# Mutating a helical minibinder against ribosomal protein uL22

A surface crowded with arginine and lysine poses an awkward chemical problem: a binder has to accommodate flexible, well-hydrated positive charges while also covering the nonpolar groups and exposed backbone between them. The site studied here, formed largely by strands of the bacterial large ribosomal subunit protein uL22, was such a surface. All structures and effects on binding came from computation, and none was measured.

Target sequence: MQAAAKLRFARISAQKGRLVADQIRGLPVEQALNILSFSNKKGADLMKKLLDSAIANAENNEGADIDELKVASVMVDEGPTMKRIRARAKGRAARILKRTSHFTVIVSDK

Starting binder, 88 residues: PIQEIIDQFFYELDDLKDEAVDIDNDPNQIKSLKILKIKIQRLKEKVEKLIEEEQNQENLLELEVLKDMVEEFEEDVDEWLEEVKEEQ

Computed backbone of the complex, before any changes:
């Protein structure tokens, strides 16, 4: 069985998001959650919440056993680039571009 | 569907940030920043209302990301407004 969860507009570049994805791809979900919980990489907290959602989908929709679930796939796609208007002291404003990405997590018991 | 509404809120946020860029050269910065802050607060209220009504966890995650972006922008505008007030 497979179950998925998606998160659009994650506040991390696709390049950095793929580093987080690589840490957990292929692992049992319990081990993946542990890695994400202790990771200081940007986006790990969002990926953990997304993995939790995929696990819940597997349990609720398919009756899956968590002990059998693995992270079958983690996909990271580039999202839109957003602006941040940084306020600065004494009459200077700066525009900073912030990249986003879209995460897809698939869990499976195969 | 809700994803189209979320997209519309992202576009609204982007438009408000474009307004903010124009304020840097505005002779009436305090007034313009106060008006902008009201618009940001209205967008935040729209996002918060959807969060209260939404049950799908993936949609809730997207709405929380959007809320964080709006709150970050609100904080940036608040800091900007305080800097301009100290100069006047």
């Amino acid at each position: 069985m497979q179950a998925a969860a998606k998160l659009r507009f994650a506040r991390i570049s696709a390049q950095k998001g793929r580093l987080v994805a690589d840490q957990i791809r292929g692992l049992p979900v319990e081990q993946a959650l542990n890695i994400l919980s202790f990771s200081n990489k940007k986006g790990a907290d969002l990926m953990k919440k997304l993995l939790d959602s995929a696990i819940a989908n597997a349990e609720n929709n398919e009756g899956a056993d968590i002990d059998e679930l693995k992270v079958a796939s983690v996909m990271v796609d580039e999202g839109p680039t957003m602006k941040r208007i940084r306020a600065r002291a004494k009459g200077r404003a700066a525009r900073i571009l912030k990249r986003t990405s879209h995460f897809t997590v698939i869990v499976s018991d195969k | 569907p809700i994803q189209e509404i979320i997209d519309q809120f992202f576009y609204e946020l982007d438009d408000l940030k474009d307004e903010a860029v124009d304020i840097d050269n505005d002779p009436n910065q305090i007034k313009s920043l106060k008006i902008l802050k009201i618009k940001i607060q209205r967008l935040k209220e729209k996002v918060e209302k959807l969060i209260e009504e939404e049950q799908n966890q993936e949609n809730l995650l997207e709405l929380e990301v959007l809320k964080d972006m709006v709150e970050e922008f609100e904080e940036d505008v608040d800091e900007w407004l305080e800097e301009v007030k100290e100069e006047q």

The starting design met the target with its first and third helices. It served as the first working design, the sequence on which each variant was built and against which it was compared. Mutations always refer to the binder.

## V21Q

By the model's reckoning, the V21Q variant was about as good a binder as the working design. In helix 1, valine had rested against target I85 and R95, whereas the polar glutamine only grazed target K83. Binder D76 and W80 picked up contact with I85, which may have offset the loss. The mutation was not kept.

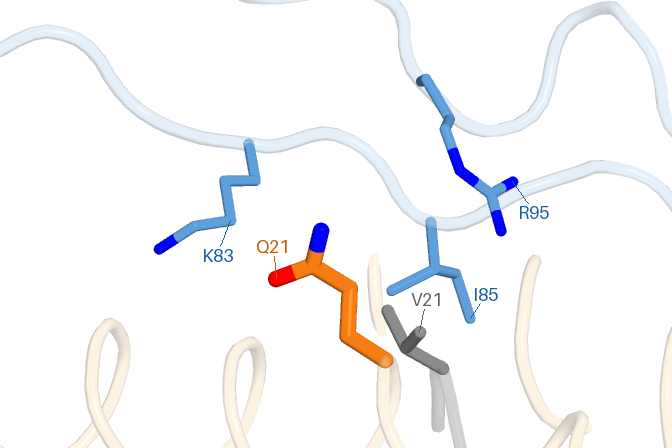
V21Q beside target K83, I85 and R95, with the old side chain in gray, the new one in orange and target residues in blue. In every panel, a dashed line is a polar contact in that particular model; the description keeps to bonds found in a majority of the models.

## E62K

Model output for E62K showed greatly impaired binding to the target. In helix 3, E62 had formed a salt bridge with target R8 and a hydrogen bond to its backbone. The lysine variant could not be placed reliably, plausibly because it set a positive charge against that arginine. E62 stayed.

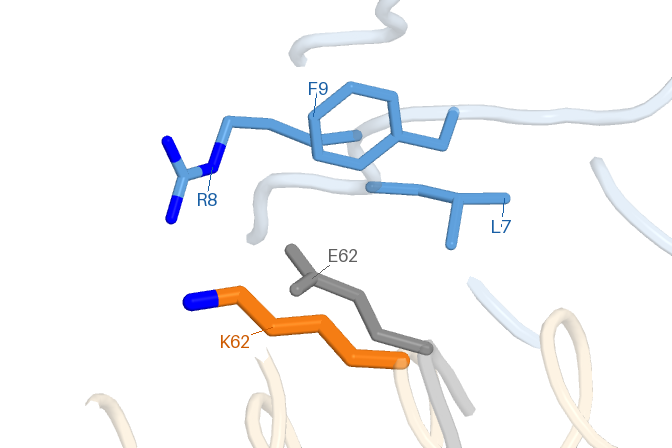
E62K with target L7, R8 and F9.

## E83V

Carrying E83V, the modelled complex appeared far more stable than that of the working design. Late in helix 3, the glutamate had only skimmed target A87 through K90, and valine likewise just brushed A87, R88 and G91. New contacts arose elsewhere: binder Q29 and E58 hydrogen-bonded to the backbone of target G91 and K6, respectively, and binder D76 paired with target R86.

A smaller, uncharged side chain may have let the binder settle against the target loop, although valine's own contacts did not explain so large a gain. E83V entered the working design.

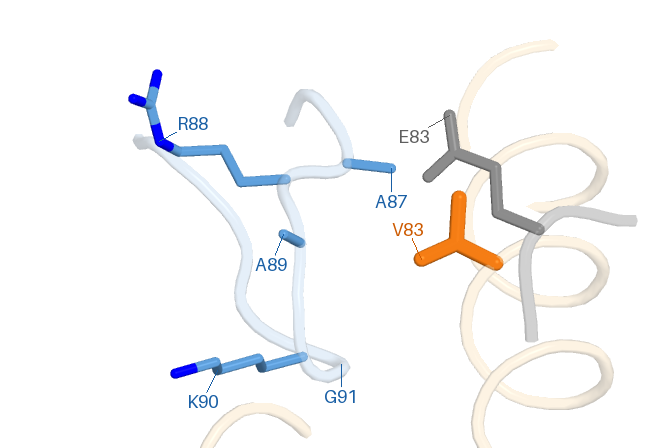
E83V with target A87, R88, A89, K90 and G91.

## Q3L+D76Q+E87M

Predicted binding by the Q3L+D76Q+E87M variant trailed far behind that of the working design. Binder Q3 had contacted target R8, D76 had formed salt bridges with target R84 and R86, and E87 had hydrogen-bonded to the target backbone at K90 and G91. No dependable pose emerged, and the variant was dropped. Removing acids that faced a basic surface was a likely cause, but no single mutation could be blamed.

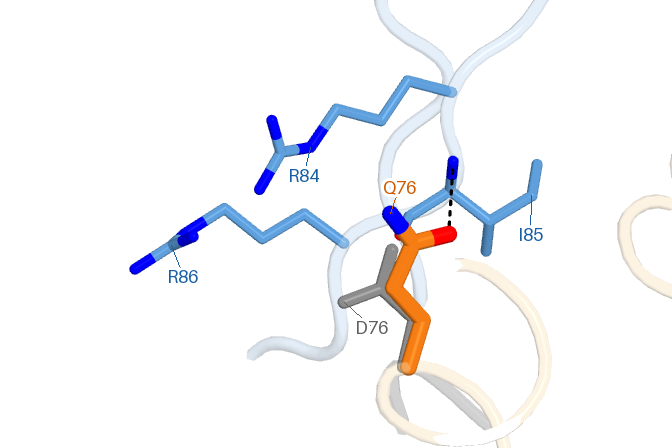
D76Q with target R84, I85 and R86.

## E72Q

All told, the E72Q variant was predicted to bind the target more weakly. In helix 3, E72 had formed salt bridges with target R11 and R84. Glutamine still lay against R84 and hydrogen-bonded to it, but the ionic pairing was gone. Because the side chains are nearly the same size, the result pointed to a role for the charge, and E72 was retained.

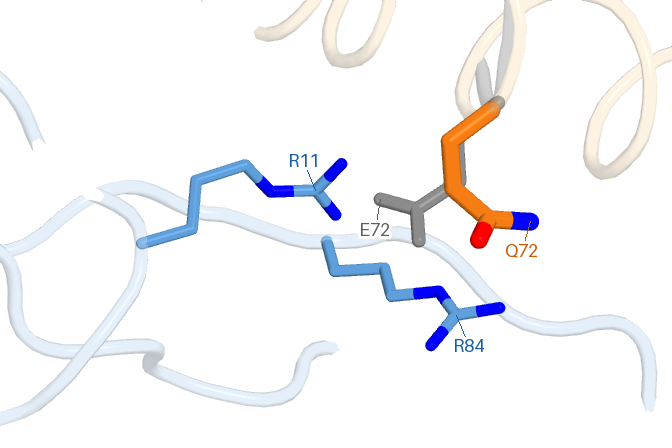
E72Q with target R11 and R84.

## Q3Y+A20Y+L61D

By the model's reckoning, Q3Y+A20Y+L61D was a much weaker binder than the working design. Binder Q3 had touched target R8, A20 had sat against target I85, and L61 had lain on target K49 and L50. The variant had no trustworthy pose and was discarded. Crowding by the tyrosines and a carboxylate placed against L50 were both possible explanations.

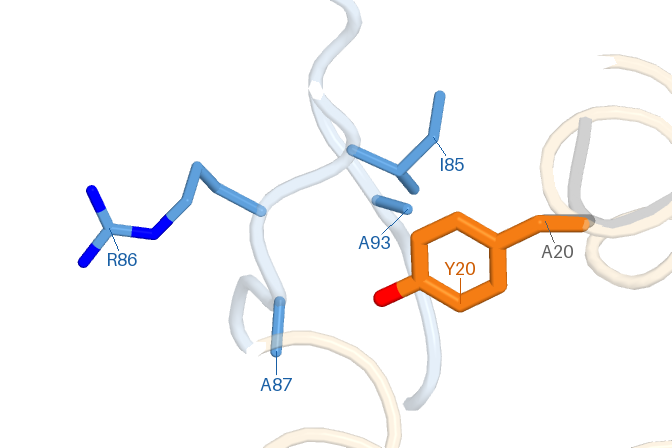
A20Y, with the variant laid onto the earlier design's pose, near target I85, R86, A87 and A93.

## L13Y+L61G+E87Q

For L13Y+L61G+E87Q, model output indicated severely impaired binding. Binder L13 had scarcely reached target M82, while L61 had covered target K49 and L50, and E87 had bonded to the target's K90–G91 backbone. The new contacts could not be assigned with confidence. Glycine removes a packing surface and tends to destabilize helices, making L61G a reasonable but unproven suspect. None of the mutations was kept.

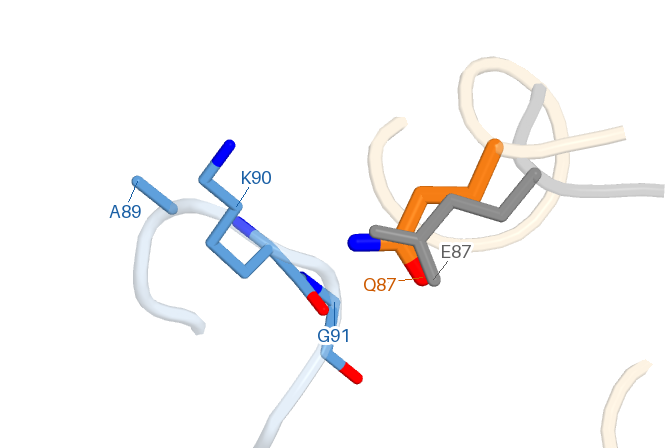
E87Q with target A89, K90 and G91.

## K17E+E58L+E87D

With K17E+E58L+E87D, the computed complex appeared much less stable than that of the working design. Each original residue had hydrogen-bonded to the target backbone: K17 at target K83, E58 at target K6, and E87 at target K90 and G91. E58 had also bonded to target N57.

The variant's placement was uncertain, and it was set aside. Reversing a charge, removing a polar group and shortening a side chain could each have broken such bonds.

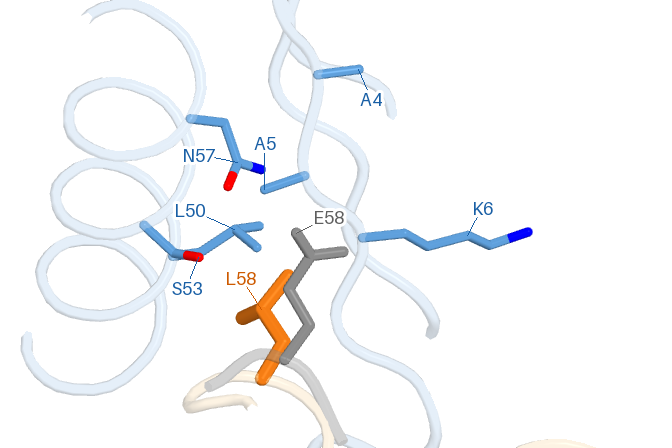
E58L with target A4, A5, K6, L50, S53 and N57.

## V21I

Predicted binding by the V21I variant resembled that of the working design. Valine had contacted target R95, and the larger isoleucine reached target I85 as well. Binder A20 lost its own contact with I85, so the packing may simply have been redistributed. The working design was unchanged.

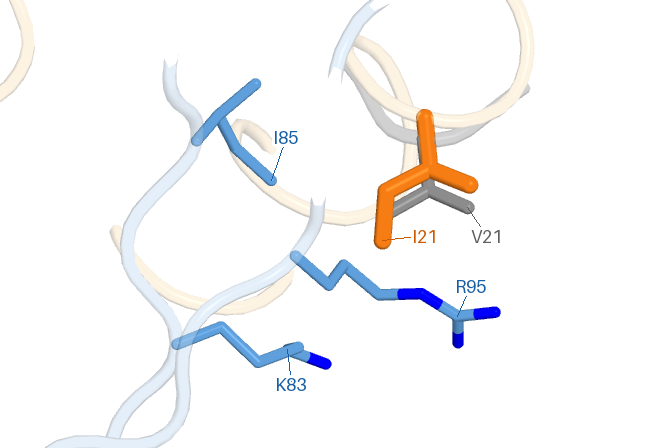
V21I with target K83, I85 and R95.

## E72D

Overall, the E72D variant was expected to bind far more weakly. Aspartate preserved the salt bridge to target R11 but lost glutamate's pairing and packing with target R84. Binder E58 also lost its hydrogen bond to target N57. Charge alone seemed insufficient, and glutamate's extra methylene may have let it span the arginines without disturbing the rest of the interface. E72 stayed.

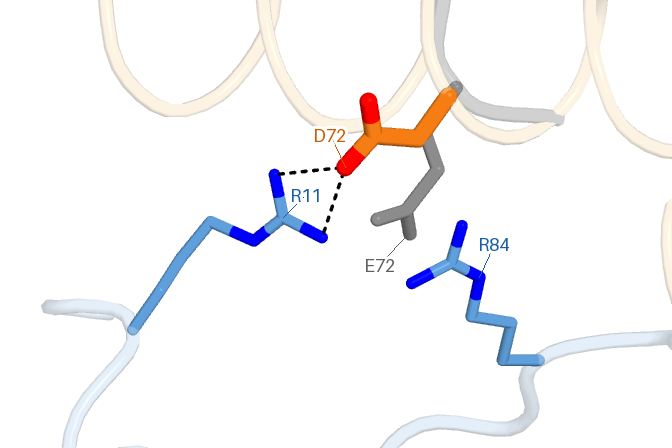
E72D with target R11 and R84.

## D24Y+E62Q+E72D

The model rated D24Y+E62Q+E72D a far weaker binder than the working design. Tyrosine at binder position 24 exchanged a hydrogen bond to the backbone of target A93 for one to target R92. Q62 kept the bond to target R8's backbone but lost the salt bridge, and D72 again missed target R84. The lost ion pairs probably contributed, although E72D alone had already caused a large drop. The variant was not kept.

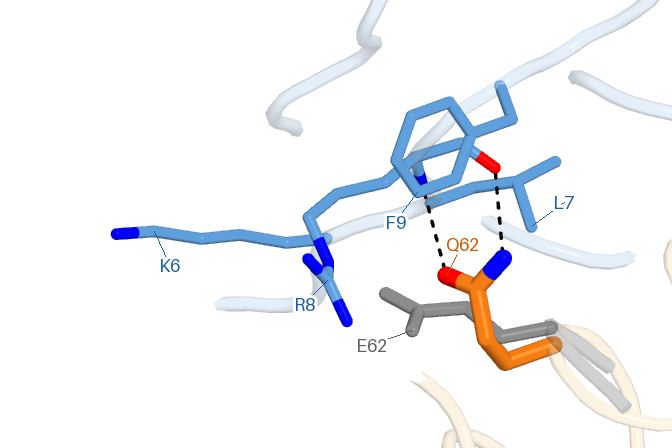
E62Q with target K6, L7, R8 and F9.

## D18E

Model output for D18E showed essentially unaltered binding. Either acid at this helix 1 position formed a salt bridge with target K83, whose flexible side chain presumably absorbed the difference in length. D18 was retained.

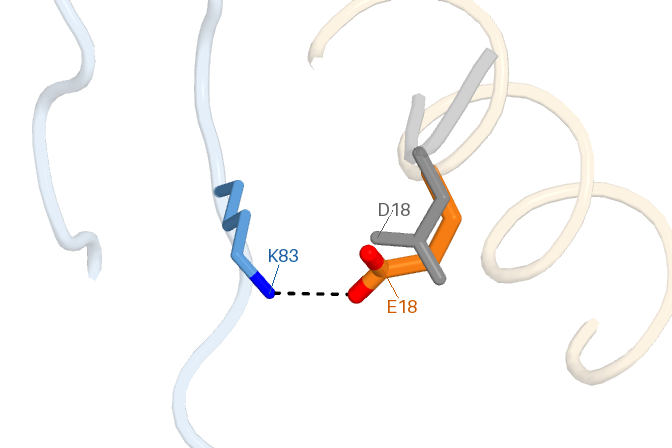
D18E with target K83.

## V21I+D24N+M69H

Carrying V21I+D24N+M69H, the modelled complex appeared more stable than that of the working design. I21 added contact with target I85, and N24 preserved aspartate's contacts with target R92 and A93. In helix 3, methionine had lain against target R11 and M82. Histidine kept R11, gave up M82 and hydrogen-bonded to the backbone of target F9. Elsewhere, binder V65 reached target L7 and V84 reached target G91, while D76 lost its bridge to target R86.

Since V21I alone had been neutral, histidine's bond to the strand was an appealing explanation, but its effect was never isolated. All three mutations joined E83V in the working design.

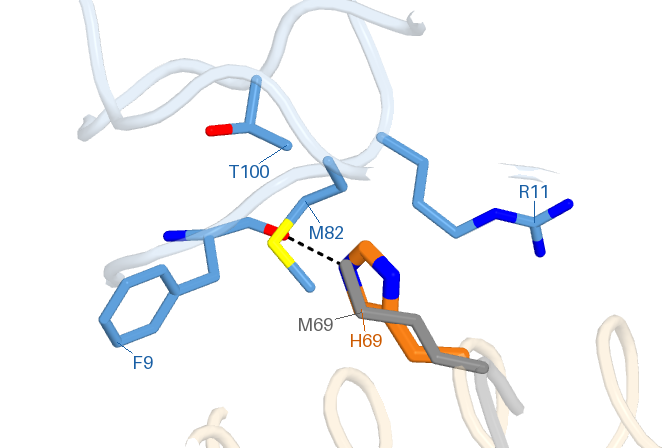
M69H with target F9, R11, M82 and T100.

## A20V+E72D+V83Y

Computed binding by A20V+E72D+V83Y fell far short of that of the working design. V20 and Y83 turned glancing contacts into packing, against target I85 and target A87 through A89, respectively. This time D72 retained the bridges to target R11 and R84. However, binder I21 lost target I85 and W80 lost target A87, suggesting that the larger residues displaced their neighbors. Their effect could not be separated from that of E72D, and the variant was dropped.

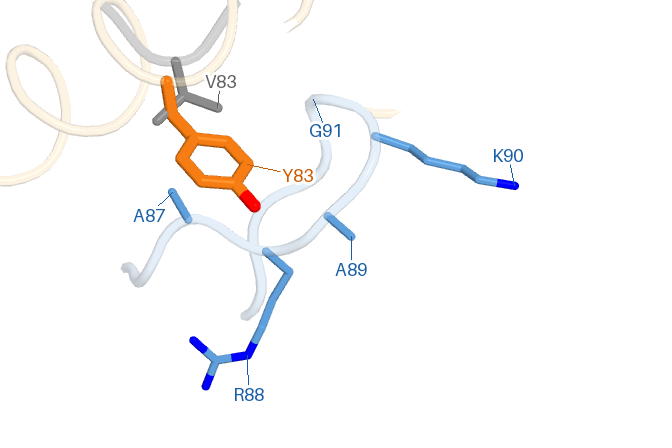
V83Y with target A87, R88, A89, K90 and G91.

## Q29M+E62D+E72K

All told, Q29M+E62D+E72K was predicted to bind much more weakly. In helix 2, methionine lost glutamine's hydrogen bond to the backbone of target G91. D62 still paired with target R8 but no longer touched L7. K72 lay against target R11, with glutamate's salt bridges gone. Charge reversal beside the arginines was the most obvious liability, though it was not tested alone. The working design stood.

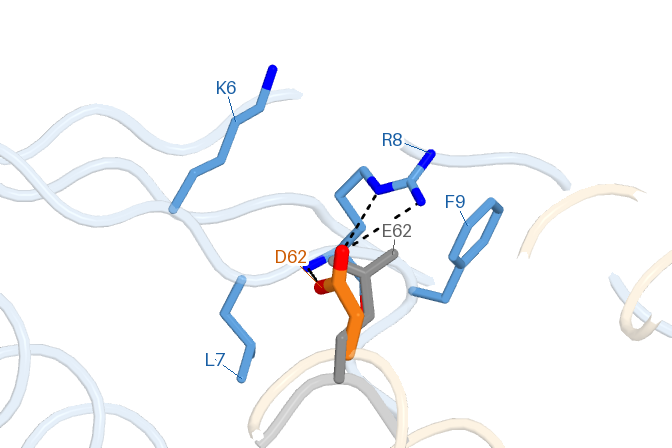
E62D with target K6, L7, R8 and F9.

## D14Q

By the model's reckoning, D14Q bound about as well as the working design. This helix 1 position traded a salt bridge with target K83 for contact with target M82. The bridge may have been dispensable because binder D18 also paired with that lysine. The mutation was not carried forward.

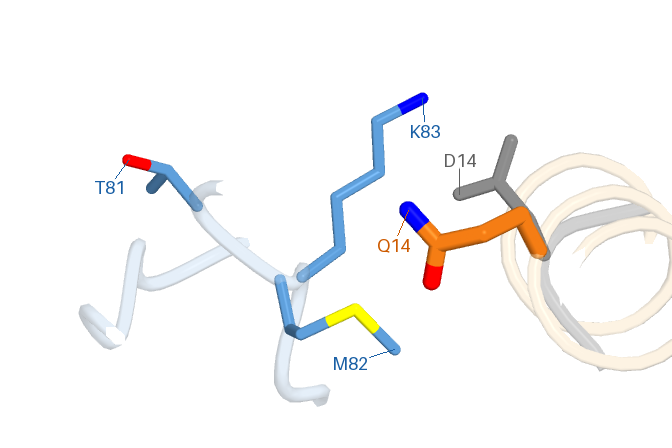
D14Q with target T81, M82 and K83.

## F10V+D68Y+E72D

Model output for F10V+D68Y+E72D indicated impaired binding. Binder F10 had covered target F9 and M82, whereas valine reached only F9. Y68 leaned on target R11, which aspartate had only brushed, and D72 kept the bridges to target R11 and R84. Reduced nonpolar coverage or the shorter acid could have been responsible, and the contacts did not establish why the loss was milder than with E72D alone. The variant was discarded.

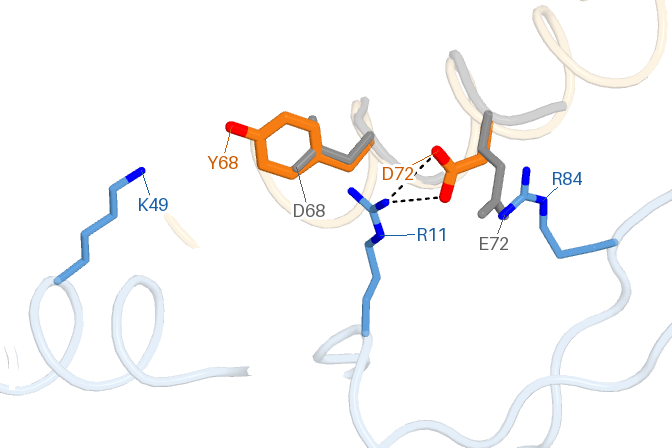
E72D and D68Y with target R11, K49 and R84.

## V65Y

With V65Y, the predicted complex appeared far less stable than that of the working design. Valine had nestled against target L7 and F9 from helix 3. The tyrosine variant yielded no reliable arrangement, suggesting that its ring was too large for the space between helix and strand. V65 was kept.

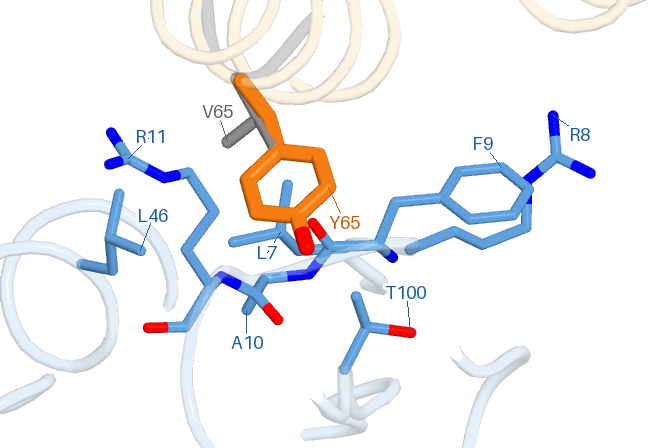
V65Y, with the variant laid onto the earlier design's pose, near target L7 through R11, L46 and T100.

## The final design and what the target favored

The best design carried V21I+D24N+M69H+E83V. It was predicted to bind far better than the start, with a confidently modelled interface.

Final sequence: PIQEIIDQFFYELDDLKDEAIDINNDPNQIKSLKILKIKIQRLKEKVEKLIEEEQNQENLLELEVLKDHVEEFEEDVDEWLEVVKEEQ

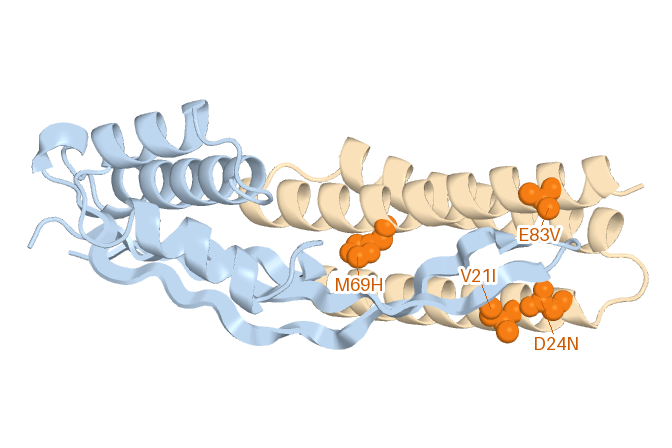
The whole final complex, with the target in pale blue, the binder in pale orange and side chains that differ from the start as orange spheres.

The predictions favored well-placed acids on binder helix 3. The clearest case was E72, facing target R11 and R84, where both charge and length seemed to matter. E62, opposite target R8, did not tolerate charge reversal. The acids facing target K83 were more forgiving, accepting glutamine at binder position 14 or glutamate at 18.

Between the charges, the favored design used compact nonpolar residues at binder positions 65 and 83, with broader packing from F10, L61, F73 and W80. It also engaged the target backbone through binder K17, N24, Q29, E58, H69 and E87. Apart from positions 65 and 83, support for these choices came only from modelled contacts or combined mutations.

The predictions argued against lysine at binder position 62, any tested replacement of E72, a bulky ring at 65 and a return to glutamate at 83. More tentatively, they favored keeping leucine at 61 and the polar side chains that reached the target backbone.